Biochemist: The target is a cupin type-2 domain-containing protein from Acidimicrobiia.

Target sequence: MEARSHHPDRTYPHLAAGPDLTLIDVGPDFWATIDDRPELHTGRLVTSFEMNADWDVWEMHPKGDELILVTEGKVRFRLDDDATVAELVVEAPEYVIVPTGVWHTADAMGPARLVIITWGDGTTHRPR

Starting binder: SLEEARRQYEELRRIIEKKVDDGEDDDRNMYMIYQALKELARELPDEGISEEEAEAWYKEVKSR

Structure prediction before any mutation:
């Protein structure tokens, strides 16, 4: 296969178990139909998007650590480990690791862009 | 409590409707809100509240 560049918002890499890497086309219905693609729930999915507003929910990944890279701007993440809620301001080009089982959410601090690497199997959400 | 879960369920529906009305195109955030809505629907015993109803409702709202 010839090497070429890819736009991270339009093509998400899927890092399967072992050495495989697959590129997933991101159309307008990607998130609406992602549940129809159970193969994406194993391995890690690399997603990219703009963040312009606070997240409205908490998220937790029970089966893997998550990497959140801020590529533009800055974001305040809140991590709840059942004892305390830590606040972390992460500014480009820094990243944070959200450990397995830790509830997290994010507040906008102006326009930002994120690249997130997620093991998505079993992911749950709850109101903020 | 069940009353608290009901209030949260109604609030998430309002948030989704507002985002659709405002023309928000943050599909990932919308997906996360919708997942939370389905989680609550699974926990609520109310007749007329279910994952199936929530899915049908969400698809209808998104098509507006």
């Amino acid at each position: 296969m010839e090497a070429r560049s890819h736009h991270p918002d339009r093509t998400y890499p899927h890092l399967a178990a072992g050495p495989d890497l697959t590129l997933i086309d991101v159309g307008p219905d990607f998130w609406a139909t992602i549940d129809d693609r159970p193969e994406l729930h194993t391995g890690r999915l690399v997603t990219s998007f703009e963040m312009n507003a606070d997240w409205d929910v908490w998220e937790m990944h029970p089966k893997g650590d998550e990497l959140i890279l801020v590529t533009e701007g800055k974001v305040r993440f809140r991590l709840d480990d059942d004892a305390t809620v830590a606040e972390l301001v992460v500014e480009a080009p820094e990243y944070v690791i959200v450990p397995t089982g830790v509830w997290h959410t994010a507040d906008a601090m102006g326009p930002a862009r994120l690249v997130i690497i997620t093991w998505g199997d079993g992911t749950t959400h709850r109101p903020r | 409590s069940l009353e608290e879960a009901r209030r949260q369920y109604e609030e998430l529906r309002r948030i989704i409707e507002k985002k659709v009305d405002d023309g928000e195109d943050d599909d990932r955030n919308m997906y996360m809100i919708y997942q939370a809505l389905k989680e609550l629907a699974r926990e609520l015993p109310d007749e007329g509240i279910s994952e199936e109803e929530a899915e049908a409702w969400y698809k209808e709202v998104k098509s507006r």

Structural biologist: Every structure and effect here is computed, with no experimental confirmation.

Biochemist: Is p.Arg28Ile, in the binder's second helix, predicted to weaken the interaction?

Structural biologist: Yes, greatly. Arg28 rests against the target's Trp31 and Phe49 and forms a salt bridge with its Glu59. Isoleucine cannot pair with that charge, and the binder docks differently, placing it by the target's Trp55, Glu59 and His125. The starting design remains the current lead.

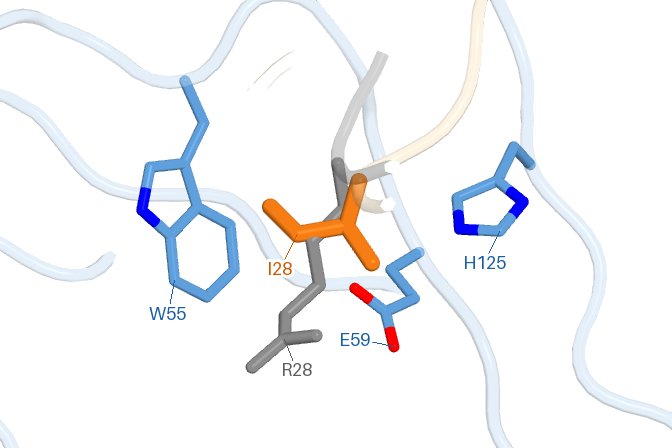
p.Arg28Ile by target Trp55, Glu59 and His125, with the old binder overlaid on the new pose (old side chain gray, new orange, target blue). These views use one predicted model apiece and draw its polar contacts as dashes; the discussion ignores those that don't recur across predictions.

Biochemist: True or false: p.Ala36Ile, further along that helix, changes predicted binding very little.

Structural biologist: False; it deteriorates. Isoleucine keeps alanine's contacts with the target's His125 and Arg126 and adds Val57 and Pro127. Those gains don't explain the decline, though branching near the backbone may suit this helical position poorly.

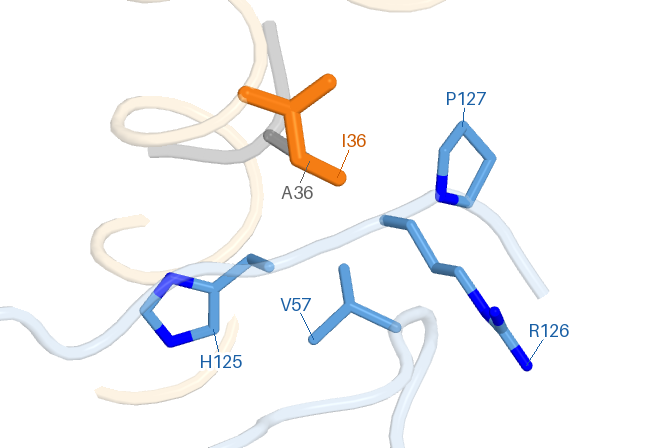
p.Ala36Ile with target Val57, His125, Arg126 and Pro127.

Biochemist: Summarise the predicted consequence of p.Tyr31Arg, also in helix two.

Structural biologist: Essentially unaltered binding, so it is not kept. Both side chains lie against the target's Trp31 and Ile34. A salt bridge replaces the hydrogen bond to target Asp35, but binder Lys38 loses its own bridge there, perhaps cancelling the gain.

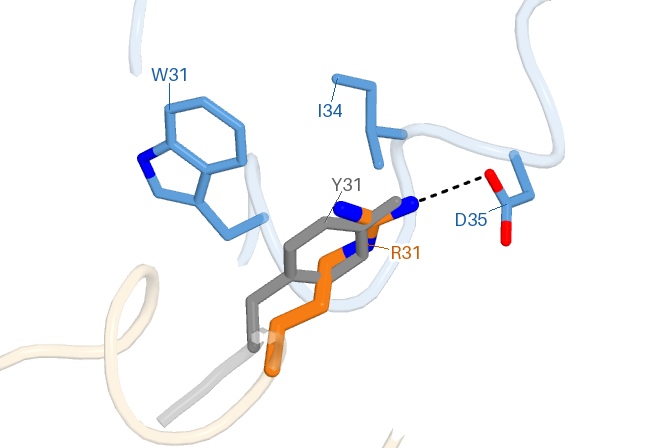
p.Tyr31Arg with target Trp31, Ile34 and Asp35.

Biochemist: What happens with p.Asp26Glu, in the loop before that helix?

Structural biologist: Predicted binding improves, making this the current lead. Aspartate only grazes the target's Glu50, whereas glutamate, one carbon longer, hydrogen-bonds to its Asn52. That reach apparently outweighs losing the bond between binder Tyr31 and target Asp35.

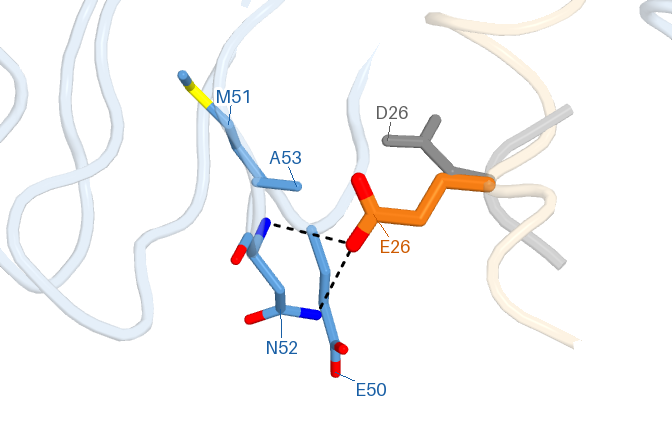
p.Asp26Glu with target Glu50, Met51, Asn52 and Ala53.

Biochemist: Does p.Leu12Tyr, in helix one, favour binding or disfavour it?

Structural biologist: The prediction strongly disfavours it. Tyrosine keeps leucine's contact with target Pro127 and hydrogen-bonds to the target backbone at Asp56 and Arg128. However, binder Glu26, Asp27 and Glu39 each lose a contact, suggesting that the bulky ring unsettles the wider fit.

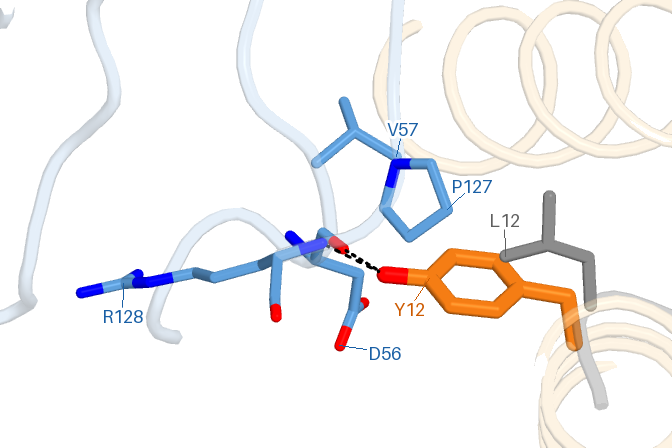
p.Leu12Tyr with target Asp56, Val57, Pro127 and Arg128.

Biochemist: Does p.Glu39Gln, late in helix two, weaken the modelled interaction?

Structural biologist: No, it is essentially unaffected, and Glu39 stays. Glutamate hydrogen-bonds to the target's Thr124 and His125 backbone, while glutamine merely brushes His125. Those bonds seem to contribute little.

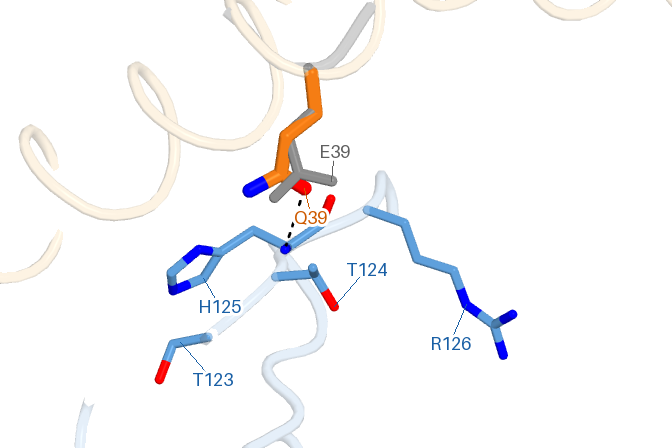
p.Glu39Gln with target Thr123, Thr124, His125 and Arg126.

Biochemist: True or false: p.Ile33Gln, midway along helix two, hardly changes predicted binding.

Structural biologist: False; it deteriorates sharply. Both residues touch target Asp56, but binder Met32 loses target Trp55, and Glu26 and Glu39 lose hydrogen bonds. The hydrophobic isoleucine may hold the helix in position better than a polar amide.

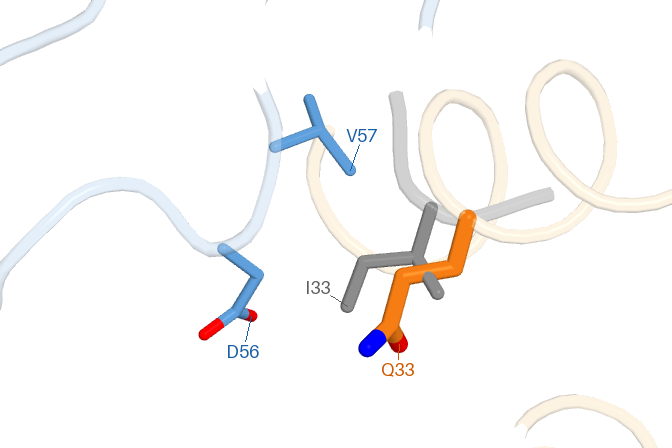
p.Ile33Gln with target Asp56 and Val57.

Biochemist: Summarise the effect of p.Arg28Ile, now alongside Glu26.

Structural biologist: Greatly reduced predicted binding again. The target's Trp31, Phe49 and Glu59 lose their arginine partner, and no reliable docking emerges, so I can't describe new contacts.

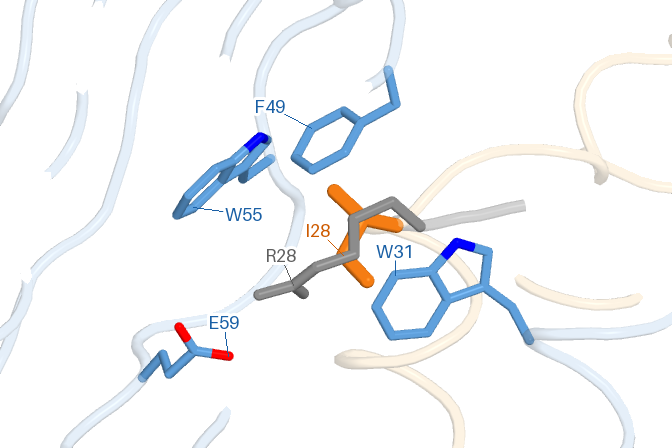
p.Arg28Ile overlaid on the earlier design's pose, with target Trp31, Phe49, Trp55 and Glu59.

Biochemist: What happens when the binder carries p.Ala36Leu?

Structural biologist: Binding is expected to improve, and this becomes the current lead. Leucine adds the target's Val57 and Pro127 to alanine's His125 and Arg126, while binder Glu26, Met32 and Glu39 gain contacts. Isoleucine reaches the same four residues in the earlier round, so shape may be the difference: leucine branches further out and suits helices better.

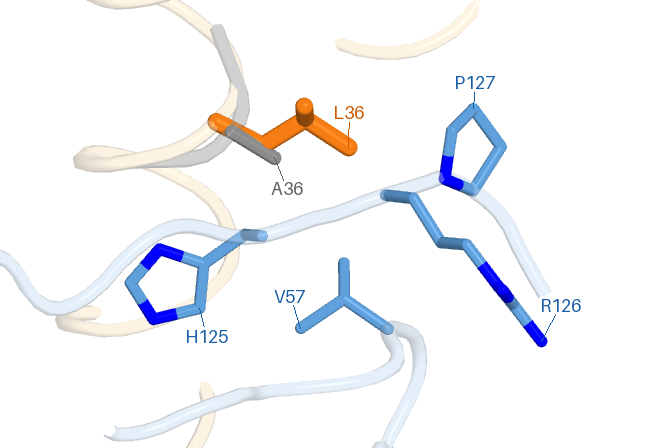
p.Ala36Leu with target Val57, His125, Arg126 and Pro127.

Biochemist: Is the neighbouring p.Gln35Leu predicted to favour binding or disfavour it?

Structural biologist: It strongly disfavours it. Leucine still touches target His125 but cannot make glutamine's hydrogen bond to target Asp35, and binder Leu36 slips off target Val57. This spot may need a polar group.

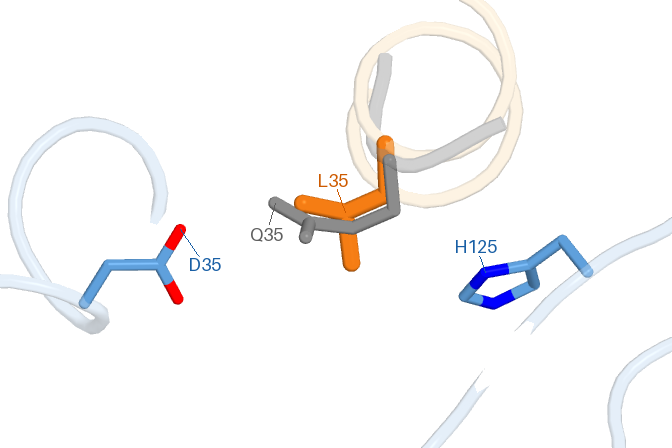
p.Gln35Leu with target Asp35 and His125.

Biochemist: Does p.Glu26Lys weaken the predicted interaction?

Structural biologist: Yes, severely. In the current lead, Glu26 lies against the target's Met51 and Asn52, hydrogen-bonding to the latter's side chain and backbone. Lysine instead pairs with target Asp29 in a shifted pose, and binder Asp27 leaves target Trp31. The new salt bridge apparently cannot compensate.

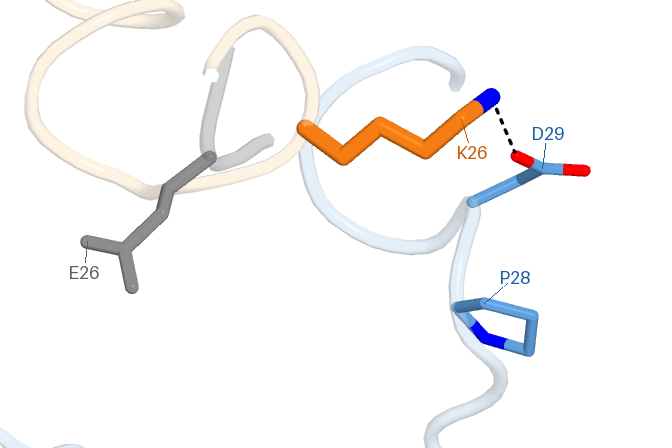
p.Glu26Lys with target Pro28 and Asp29, the old binder overlaid on the new pose.

Biochemist: True or false: p.Gln35Ser makes little difference to modelled binding.

Structural biologist: False; it improves, and serine joins the current lead. It trades glutamine's hydrogen bond to target Asp35 for one to His125, which binder Tyr31 now touches too, although Glu39 loses some contact there. Given leucine's result, hydrogen bonding here seems to matter, but Asp35 need not be the partner.

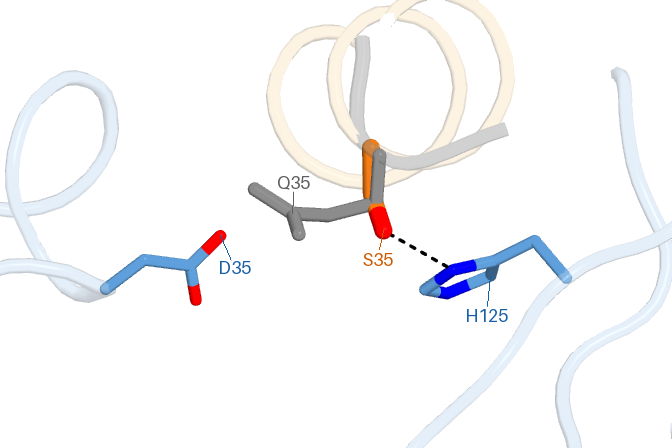
p.Gln35Ser with target Asp35 and His125.

Biochemist: Summarise the predicted consequence of p.Arg28Asn.

Structural biologist: Much reduced binding. Asparagine still touches the target's Trp31 and Phe49, but the Glu59 salt bridge disappears and binder Glu26 loses part of its hold. Touching the aromatics seems insufficient without arginine's length and charge.

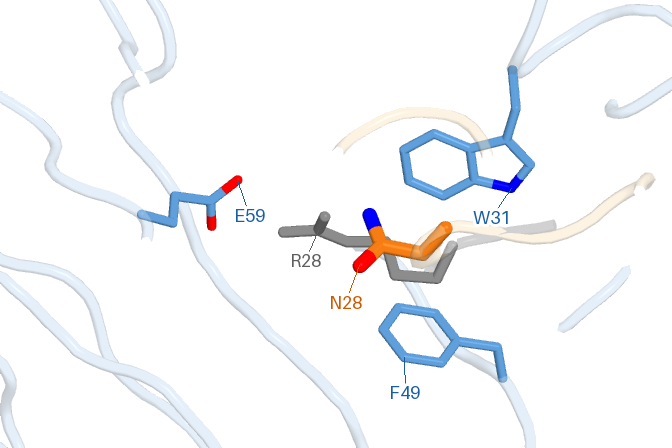
p.Arg28Asn with target Trp31, Phe49 and Glu59.

Biochemist: What happens with p.Glu26Lys now that Ser35 is present?

Structural biologist: Predicted binding again falls steeply. Lysine abandons the target's Met51 and Asn52 for Asp29, and binder Asp27 and Met32 lose contacts. Although glutamate sits near the like-charged target Glu50, reversing its charge doesn't help, possibly because lysine cannot accept hydrogen bonds.

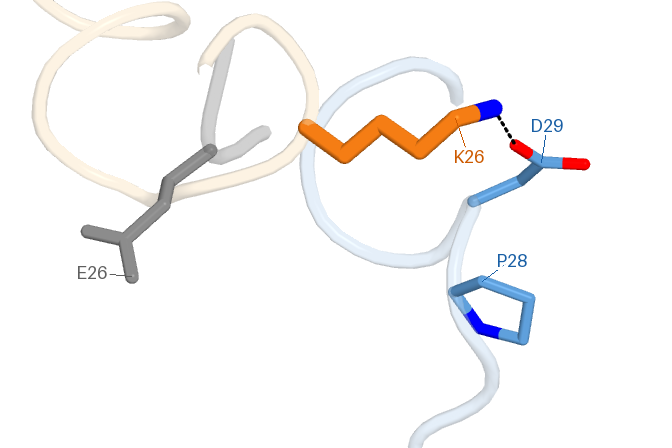
p.Glu26Lys with target Pro28 and Asp29, the old binder superposed on the new pose.

Biochemist: Does p.Met32Leu, in helix two, favour binding or disfavour it?

Structural biologist: The prediction disfavours it. Methionine spans the target's Trp55, Val57, Glu59 and His125; leucine reaches only the first two. Binder Tyr31 and Ser35 also lose interactions with His125, though Glu39 regains some. A longer, flexible chain probably fits better.

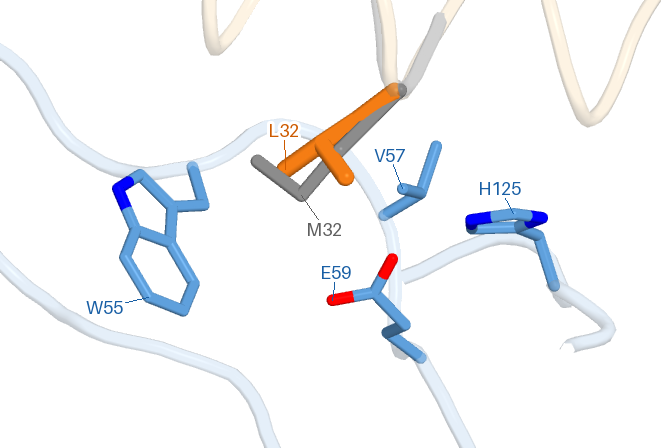
p.Met32Leu with target Trp55, Val57, Glu59 and His125.

Biochemist: Is p.Arg28Glu expected to weaken the interaction?

Structural biologist: Yes, drastically. No dependable pose emerges, so the explanation is an inference: a negative charge replaces the partner of target Glu59 and would likely repel it.

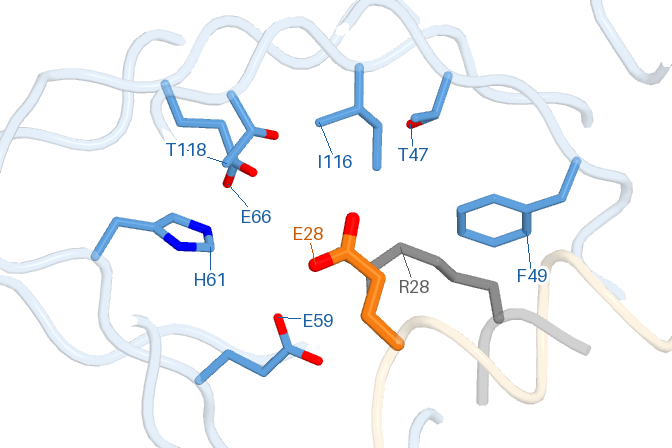
p.Arg28Glu with target residues including Phe49, Glu59, His61 and Glu66.

Biochemist: True or false: p.Glu26Ile leaves predicted binding much the same.

Structural biologist: False; it deteriorates greatly. Isoleucine's side chain cannot hydrogen-bond to target Asn52 and settles against the target's Trp31 and Ala32 instead. In this altered pose, binder Lys19 loses its salt bridge to target Asp56.

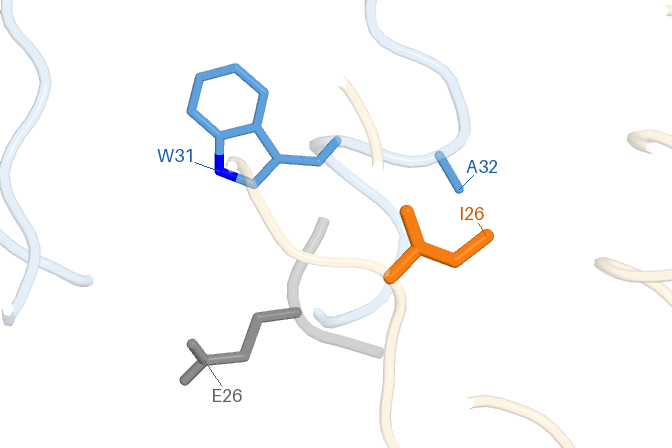
p.Glu26Ile with target Trp31 and Ala32, the old binder overlaid on the new pose.

Biochemist: Which design is best overall?

Structural biologist: The one carrying p.Asp26Glu/p.Gln35Ser/p.Ala36Leu. It is predicted to bind far better than the starting design, with a confidently modelled interface.

Final binder: SLEEARRQYEELRRIIEKKVDDGEDEDRNMYMIYSLLKELARELPDEGISEEEAEAWYKEVKSR

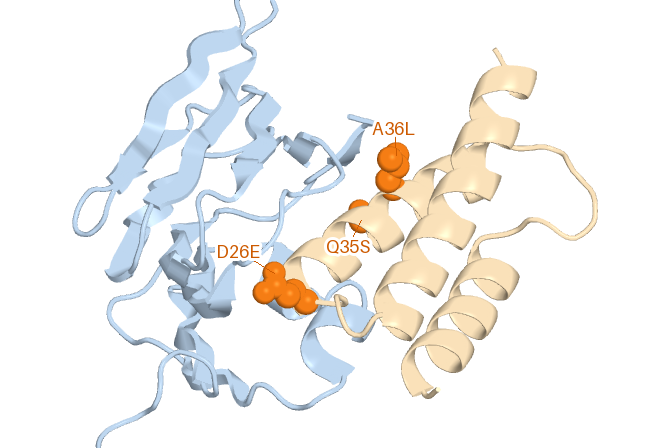
The final complex, target pale blue and binder pale orange, with side chains that differ from the start as orange spheres.

Biochemist: What does this target want from a binder?

Structural biologist: The predictions favour an interface carried by helix two and the loop before it. Binder position 28 wants arginine, lying against the target's Trp31 and Phe49 and pairing with Glu59. Position 26 wants glutamate, long enough to hydrogen-bond to target Asn52. Around target His125, they favour flexible methionine at 32, small polar serine at 35 and leucine at 36. Leu12 and Ile33 are best retained, as are, plausibly, the untested contacts from binder Lys19 and Asn29 to target Asp56. Positions 31 and 39 each tolerate the one substitution tried.

The predictions argue against removing the positive charge at 28, and against lysine or isoleucine at 26, leucine at 32 or 35, isoleucine at 36, tyrosine at 12 and glutamine at 33. An added contact tends to help only when the rest of the interface stays in place.